# Side-chain changes in a nanobody designed against a Daphnia caspase-family protein

The target is a caspase family p20 domain-containing protein from Daphnia.

Target sequence, possibly a single domain: MNFEKFNGNIVGQRIGSEKDVIHLDQLLQQLGYKVIIKSDLTWMEMNDELESFTKSEDHIVADSVIVAVMSHGKSGTHDEGTLIYTKDCKFFSSEDLLRRFNNLNCPLLKGKPKIFFFQFCRGDNIDIGHRVSPIIFQSGRTVTDGNPVPTSPTEIERSYGDMLITYSTLPGYVSYREESEGTWFIKALSLTFMRDAHECHVDRLLQIVDEQIRHWTGTKNGKQTLEIIKRGFNRKFYFNPGLWK

Starting nanobody, numbered sequentially along the chain: EVQLVESGGGLVQAGDSLRLSCTASGRLSRRDGIAWFRQAPGKEREFVSVIIPIILFTDYADSVRGRFSISADSAKNTVYLQMNSLKPEDTAVYYCAVLRPENYLEFYNPNKYDHWGQGTQVTVSS

The two are predicted to dock like this:
């Protein structure tokens, strides 16, 4: 889902976002995905598309899903996550989107990798960095009092599992977009995955993407850092890119 | 072995346009890109533009951004560099080179390229 044009001039047009759509579409096709592109949805249209997608019987035969959302965003409450602007300048919560893909609400994807790429701002802060100070290191001792819990006789599944969530920036911070080239996140992701997806699991790919972005500096000496969140995503996942070379 | 041939150079006046072509003979991998570099007299080769056709990726040096445009015609194994609003500072020999996937994130670095064309002269008079 990509949001470029917004009603009523409340937020600016995301010029260059079509580059992100092109790059991501081509990348995902090369990784063997059936790609569905939705652009400039209203809140209701986004709600309906997510409802339809999460109930799609196509998931019965799918090995995994990728959901990318590219828009303006702002800070929400802790329970809301980040607020995603829709075309009609209403807000879709990133946490509400993720909840729709949990094991309760999307049983057809239970046990299958669910990968999320979120390209939007999460506030107005610019990370201007810090000078490196000498680190006075003190080691602490950590102990655990965990008792192993025996397996129950009934199979019970947790609400969240097999989710890998990547935000293009940290909570409260901006995410950079270039009008001619698209966003930093999608650019670095596309180049890194096209280079290395045939030999690296997705966790490693995303580490490399973040390391590349670490070297870039935006307006006002701004920096950008990915936030990578796992919700029960415990196994190494490799894309099967097929026709590499 | 890949052979690259540049064409379309010449003498023009400031404000004019030119289109350079880079034609590949031999085999390029589907994931290979093509970059343009230029070298003015007494200077090192500098990055101009890059294309990775399989993902439609393009990028430009800041000095040419908004004036130059790169494109590919896969049917002709040819990459084009459209150069608009030319300035005397654009005077150089223009080279195309093969971008291998292992060097995608260093596409701006001429030392990461091992297959170059022979170059085409572009001269922009004031």
């Amino acid at each position: 889902m990509n949001f470029e044009k917004f009603n009523g001039n409340i937020v600016g047009q995301r010029i260059g976002s079509e580059k992100d759509v092109i790059h991501l579409d081509q990348l995902l096709q090369q990784l063997g995905y059936k790609v569905i592109i939705k652009s400039d949805l209203t809140w209701m249209e986004m709600n309906d598309e997510l409802e339809s997608f999460t109930k799609s019987e196509d998931h019965i035969v799918a090995d995994s899903v990728i959901v990318a959302v590219m828009s303006h965003g702002k800070s929400g409450t802790h329970d809301e996550g980040t607020l995603i602007y829709t075309k009609d300048c209403k807000f879709f919560s990133s946490e509400d989107l993720l909840r729709r893909f949990n094991n309760l609400n999307c049983p057809l994807l239970k046990g299958k990798p669910k990968i999320f790429f979120f390209q939007f701002c999460r506030g107005d802060n610019i990370d201007i960095g810090h000078r490196v100070s000498p680190i006075i290191f003190q080691s602490g001792r950590t102990v655990t009092d965990g008792n192993p819990v025996p397996t129950s006789p009934t199979e019970i599944e947790r609400s969240y599992g097999d989710m890998l969530i990547t935000y293009s920036t940290l909570p409260g911070y901006v995410s950079y977009r270039e009008e001619s080239e698209g966003t930093w996140f999608i650019k670095a992701l596309s180049l890194t995955f096209m280079r290395d997806a045939h030999e690296c699991h997705v966790d490693r790919l995303l580490q490399i993407v973040d390391e590349q972005i670490r070297h870039w500096t935006g307006t006002k000496n701004g920096k950008q850092t990915l936030e990578i969140i796992k919700r029960g995503f415990n196994r190494k996942f490799y894309f099967n890119p097929g026709l590499w070379k | 072995e890949v052979q690259l041939v540049e064409s379309g150079g010449g003498l023009v006046q400031a404000g004019d346009s030119l289109r350079l072509s880079c034609t590949a003979s031999g085999r390029l991998s589907r994931r290979d890109g093509i970059a343009w570099f230029r070298q003015a007299p007494g200077k090192e080769r500098e990055f101009v533009s890059v294309i990775i056709p399989i993902i439609l990726f393009t990028d430009y040096a800041d000095s040419v951004r908004g004036r130059f445009s790169i494109s590919a015609d896969s049917a002709k194994n040819t990459v084009y560099l459209q150069m608009n609003s030319l300035k005397p500072e654009d005077t150089a020999v223009y080279y195309c080179a093969v971008l291998r996937p292992e060097n995608y994130l260093e596409f701006y670095n001429p030392n990461k390229y091992d297959h170059w064309g022979q170059g085409t002269q572009v001269t922009v008079s004031s």

All structures and changes in binding described here are computational predictions, not experimental observations.

## 1. I55Y/F57W

The first step enlarges two residues in the nanobody's CDR2. I55 lies against target Q26, S190 and M194, and F57 against target H23, K187 and L191.

The variant is expected to be a much weaker binder, and the starting sequence remains the working design. No reliable complex is predicted. The larger rings may crowd the target's helices, but neither mutation can be blamed individually.

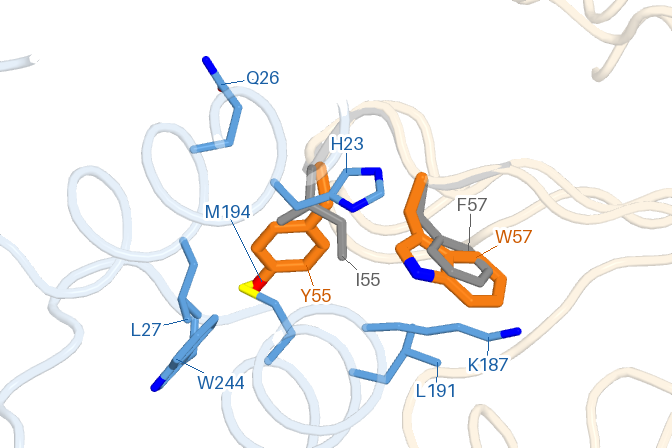
I55Y/F57W overlaid on the earlier pose near target H23, Q26, L191 and M194, with old side chains gray, new ones orange and target residues blue. Each close-up shows one of several predicted models, with close polar atoms joined by dashes; a bond that most other predictions lack is treated as absent in the text.

## 2. R30G

In CDR1, R30 forms hydrogen bonds with target Q30 and the backbone of target L243. Glycine removes its side chain altogether.

This mutation is computed to be favorable and enters the working design. G30 makes no lasting contact, but binder R65 now rests against target S180 and binder F107 against target L191, while binder D59 comes near the like-charged target E178. The arginine's hydrogen bonds are evidently dispensable, and losing its bulk may let the nanobody settle differently.

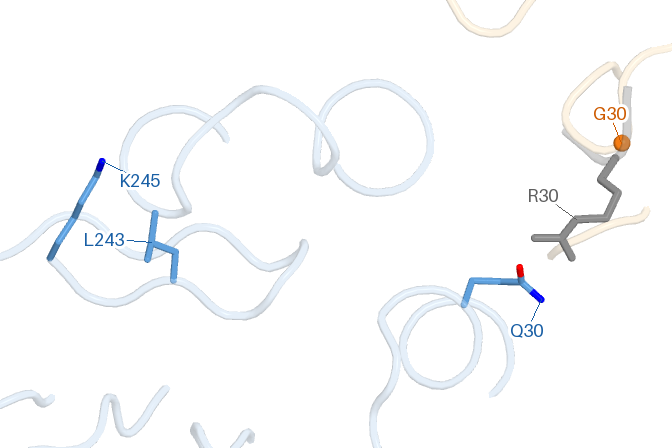
R30G beside target Q30, L243 and K245.

## 3. Y104L/L105I

Both positions belong to CDR3. Y104 covers target L191, M194 and R195, and L105 meets target L191, R195 and Q212.

The pair is computed to be strongly unfavorable and is discarded. Its placement on the target is uncertain. Both new residues are hydrophobic, so shape probably matters: leucine lacks tyrosine's flat ring, and isoleucine branches closer to the backbone than leucine does.

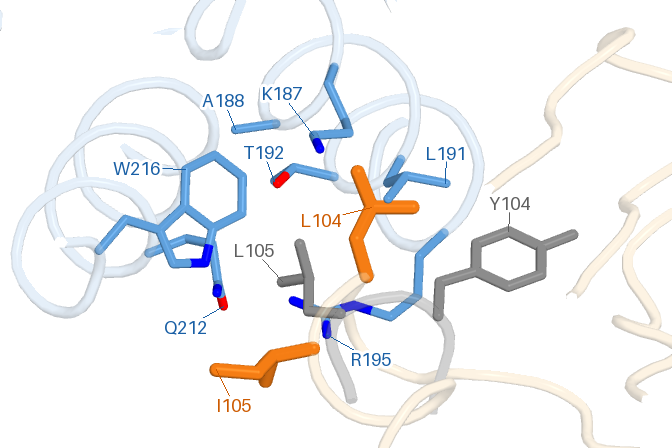
Y104L/L105I overlaid on the earlier pose near target L191, R195 and Q212.

## 4. L56A/L105D

L56 in CDR2 touches target I22 and Q26, and its backbone forms a hydrogen bond with target H23. It is shortened to alanine, while L105, beside target L191, R195 and Q212, becomes aspartate.

A much weaker binder is expected, so the working design is unchanged. The model finds no dependable binding mode. Both mutations remove nonpolar surface, and the nearby target R195 may not compensate for placing a carboxylate against target L191.

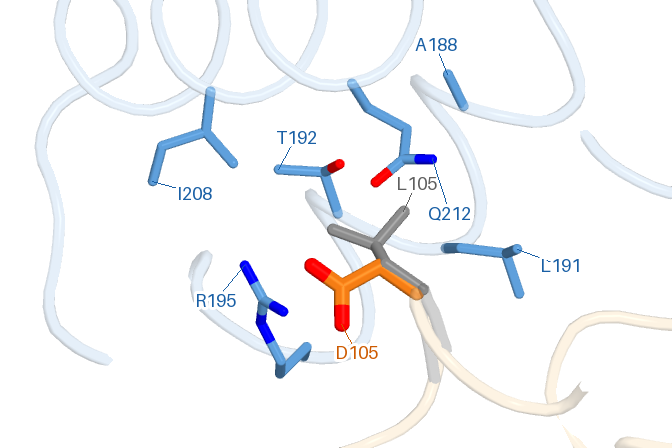
L105D overlaid on the earlier pose near target L191, R195 and Q212.

## 5. I55L

This step exchanges I55, the CDR2 residue facing target Q26, S190 and M194, for its isomer leucine.

The mutation is computed to be highly unfavorable in this background and is not kept. No convincing complex emerges, and the earlier contacts do not explain so large a response to a shifted methyl group.

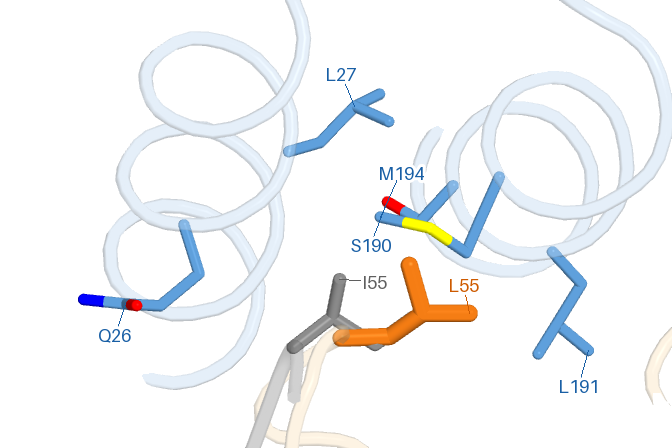
I55L overlaid on the earlier pose near target Q26, S190 and M194.

## 6. R31G/F57W/P101G/Y104F

R31 in CDR1 donates hydrogen bonds to the backbone of target M194 and R195, and P101 in CDR3 grazes target R195. Both become glycine. F57, against target H23, K187 and L191, gains a larger ring, while Y104, over target L191, M194 and R195, loses its hydroxyl.

The result is expected to be a far weaker binder and is set aside. With no trustworthy structure, the cause remains open. The glycines could loosen their loops, and glycine cannot replace the side-chain hydrogen bonds of R31.

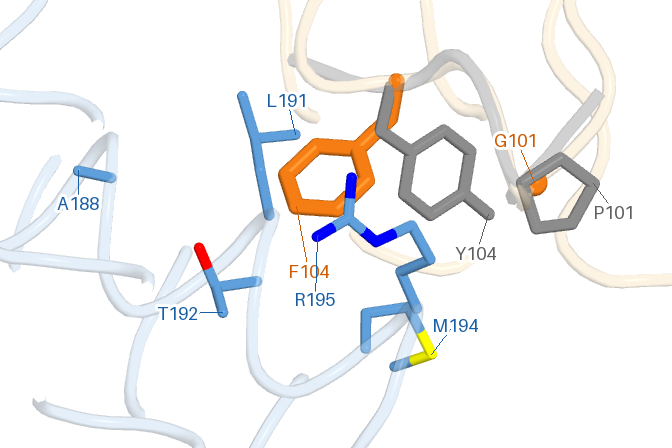
Y104F and P101G overlaid on the earlier pose near target L191, M194 and R195.

## 7. D59S/L105F

D59 in CDR2 forms a salt bridge with target K187 but also sits near the acidic target residues E178 and E181. It becomes serine, and L105, in contact with target L191, R195 and Q212, becomes phenylalanine.

Together the mutations are computed to be strongly favorable, and both join the working design. F105 keeps the leucine's partners and also reaches target A188, T192 and W216. S59 touches target E181 and forms a hydrogen bond with it. Binder R31 and P101 settle against target W244 and R195, respectively, while binder R65 loses its salt bridge to target E181 and binder F107 leaves target L191.

The ring probably fills its site more completely, and serine probably relieves charge repulsion. Their separate contributions are unknown.

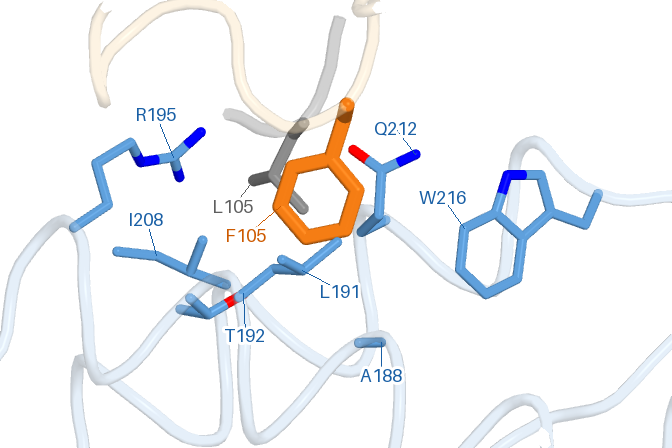
L105F among target A188, L191, T192, R195, Q212 and W216.

## 8. R31L/I52V/I55Y/Y104D

R31 binds the backbone of target M194 and R195 and leans on target M194 and W244. In CDR2, I52 only brushes target L191, whereas I55 sits among target Q26, L27, S190 and M194. Y104 spans target L191, M194 and R195.

Replacing all four is computed to be very unfavorable, and the working design stands. The variant cannot be placed with confidence. Plausible causes include the loss of arginine's hydrogen bonds, crowding at position 55 and a charge on the nonpolar patch beneath position 104.

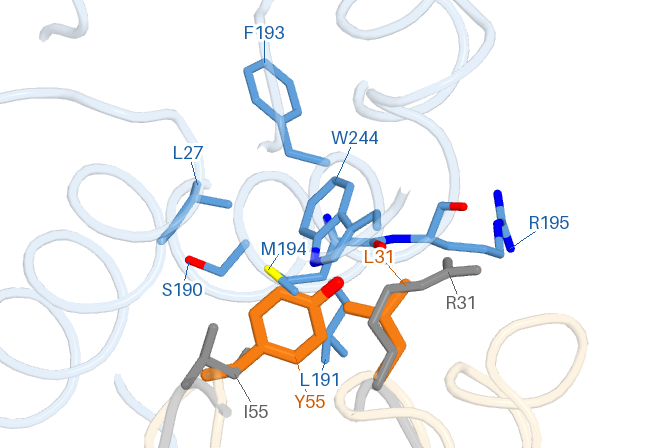
I55Y and R31L overlaid on the earlier pose near target L27, M194, R195 and W244.

## 9. T58F/F105D

T58 in CDR2 makes only glancing contact with target K19, H23, S180 and E181. F105 occupies the site lined by target A188, L191, T192, R195, Q212 and W216.

This variant is expected to be a much weaker binder and is dropped. Its binding mode is unresolved. As in step 4, aspartate seems ill suited to the largely nonpolar site at position 105, although the bulk added at position 58 may contribute.

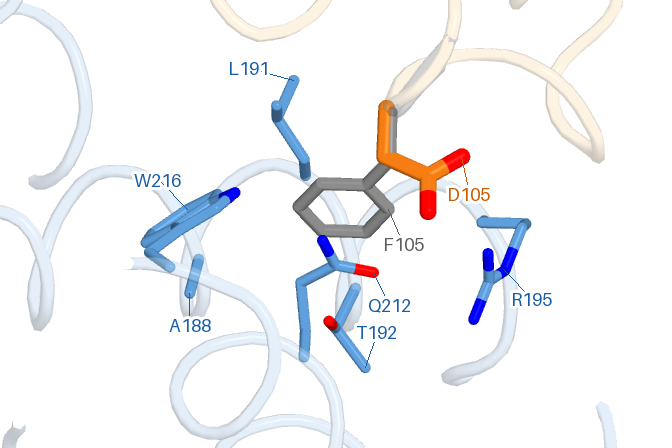
F105D overlaid on the earlier pose near target A188, L191, R195 and W216.

## 10. I55N/F57W/T58H/P101E

Three mutations fall in CDR2, where I55 meets target Q26, L27, S190 and M194, F57 meets target H23, K187 and L191, and T58 skims the surface around target K19 and E181. The fourth replaces P101, which rests on target R195.

The combination is computed to be strongly unfavorable and is not adopted. No well-defined complex is obtained. Asparagine may be too polar for its neighbors. F57W again appears in a large predicted loss, but it has not been tested alone.

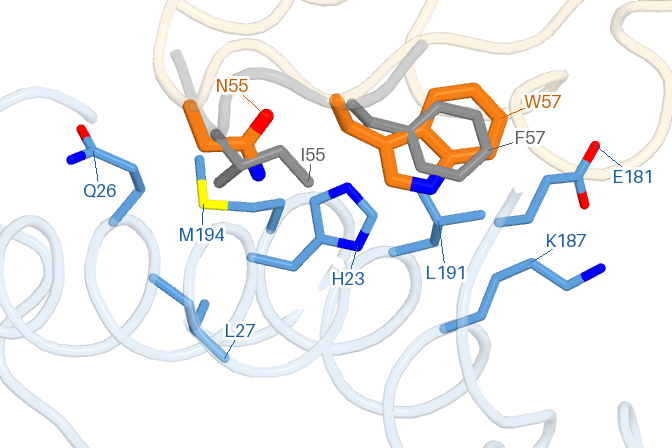
I55N and F57W overlaid on the earlier pose near target H23, L27, L191 and M194.

## 11. R31K/S59N/Y104F/F105S

Three of these mutations are conservative: those at R31, which binds the backbone of target M194 and R195; S59, which binds target E181; and Y104, which covers target L191, M194 and R195. The fourth removes the F105 ring from between target L191 and W216.

The model points to a far weaker binder, leaving the working design as it is. It gives no reliable pose. Emptying the site at position 105 is a likely cause, though the subtler changes cannot be cleared.

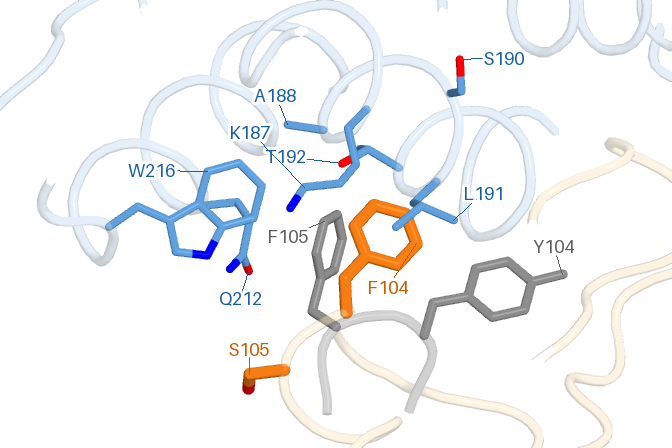
Y104F and F105S overlaid on the earlier pose near target A188, L191, Q212 and W216.

## 12. F57Y

This mutation adds a hydroxyl to the CDR2 ring that lies against target H23, K187 and L191.

It is computed to be unfavorable, and phenylalanine is retained. Y57 preserves the ring's contacts and forms a hydrogen bond with target E181. Binder T58 gains a hydrogen bond to target K19 and binder R65 regains its salt bridge to target E181, while binder S59 loses its close packing with that glutamate. The added polar contacts may not repay the cost of stripping water from the groups involved.

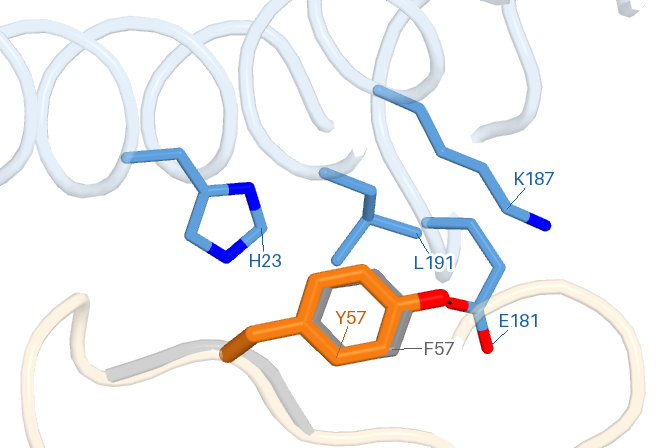
F57Y beside target H23, E181, K187 and L191.

## 13. G30A/I55L/F107E/D114K

Of these residues, only I55 is well engaged, touching target Q26, L27, S190 and M194. G30 in CDR1 and D114 in CDR3 have no persistent contacts, and F107 in CDR3 just grazes target E181.

The variant is expected to be a stronger binder and becomes the working design. L55 keeps the isoleucine's partners and adds target L191. A30, E107 and K114 make no steady contact, and binder S59 packs less closely with target E181.

Leucine may fit better here, but the gain cannot be assigned to it. The same mutation is computed to be highly unfavorable in step 5, so its effect appears to depend on the surrounding sequence.

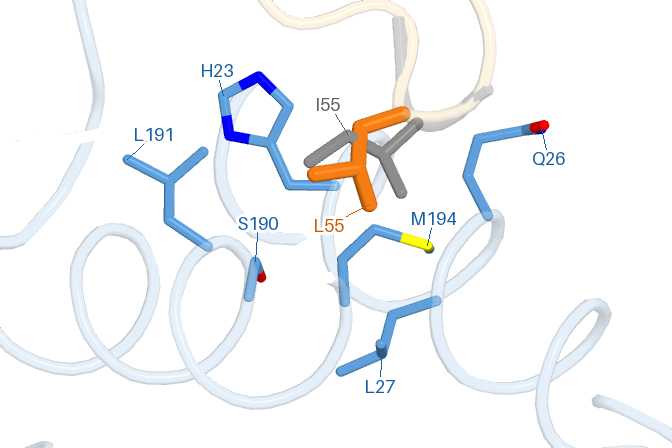
I55L among target Q26, L27, S190, L191 and M194.

## 14. Y104V/F105I

Two CDR3 rings give way to β-branched residues: Y104, over target L191, M194 and R195, and F105, against target A188, L191, R195, Q212 and W216.

The exchange is computed to be very unfavorable, so both rings stay. The predicted complex is unreliable. As in step 3, smaller aliphatic side chains probably cover this helical surface poorly.

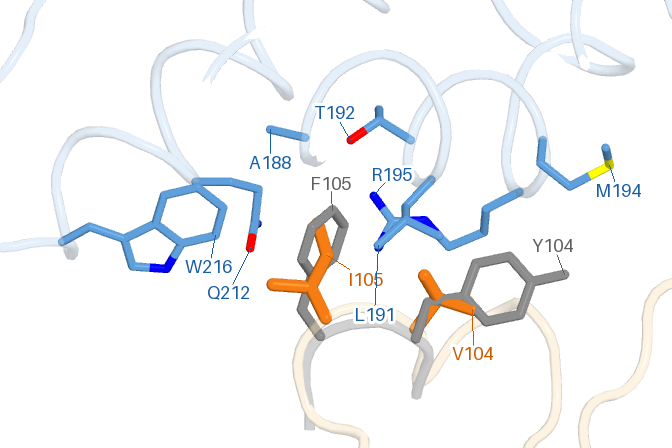
Y104V/F105I near target L191, M194, R195 and W216.

## 15. L55S/F105E

L55, surrounded by target Q26, L27, S190, L191 and M194, becomes serine. F105, beside target A188, L191, R195, Q212 and W216, becomes glutamate.

This design is expected to be a much weaker binder and is not carried forward. The model settles on no credible arrangement, probably because both mutations withdraw hydrophobic contact from target L191 and its neighbors.

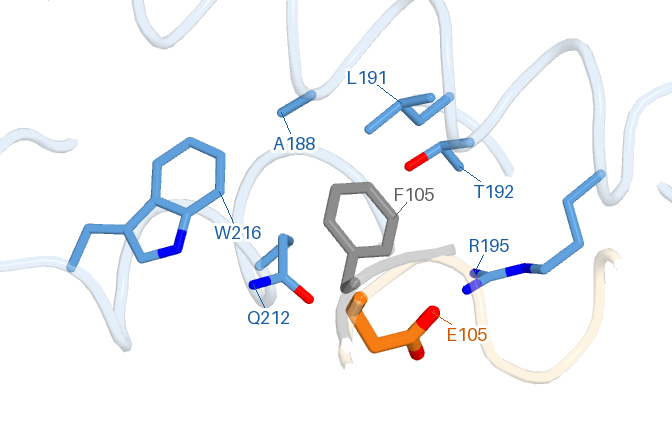
F105E overlaid on the earlier pose near target A188, L191, R195 and W216.

## What the predictions favor

The best design is that of step 13, which carries R30A/I55L/D59S/L105F/F107E/D114K relative to the start. Its interface is modelled with confidence, and it is expected to be a much stronger binder than the starting nanobody.

Final sequence: EVQLVESGGGLVQAGDSLRLSCTASGRLSARDGIAWFRQAPGKEREFVSVIIPILLFTSYADSVRGRFSISADSAKNTVYLQMNSLKPEDTAVYYCAVLRPENYFEEYNPNKYKHWGQGTQVTVSS

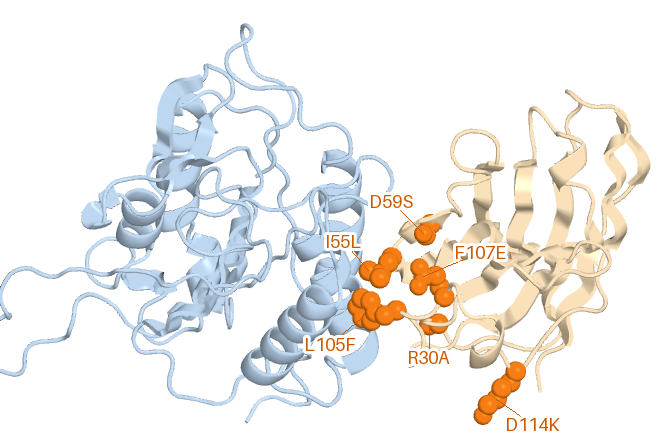
The final complex, with the target pale blue, the nanobody pale orange and side chains that differ from the start as orange spheres.

The predictions favor hydrophobic coverage of the helical surface around target L191 and M194. In CDR2, binder I54, L55, L56 and F57 extend this coverage to target I22, H23, Q26, L27 and Q30. Position 55 suits isoleucine or, in the right background, leucine, and position 57 prefers phenylalanine to tyrosine. In CDR3, the favored pair is Y104 over target M194 and R195 with F105 reaching toward target W216.

At the edges, the best design keeps binder R31 bonded to the backbone of target M194 and R195, and framework R65 bonded to target S180. It places a small neutral serine at position 59, beside the acidic target E181. Binder position 30 does well with a small residue.

The predictions discourage polar or acidic residues at binder positions 55 and 105, larger rings at 55 and 57, and loss of the ring at 104, although most of this evidence comes from combined mutations. They also caution against valuing hydrogen bonds for their own sake: R30G gives some up and is computed to be favorable, whereas F57Y adds some and is computed to be unfavorable.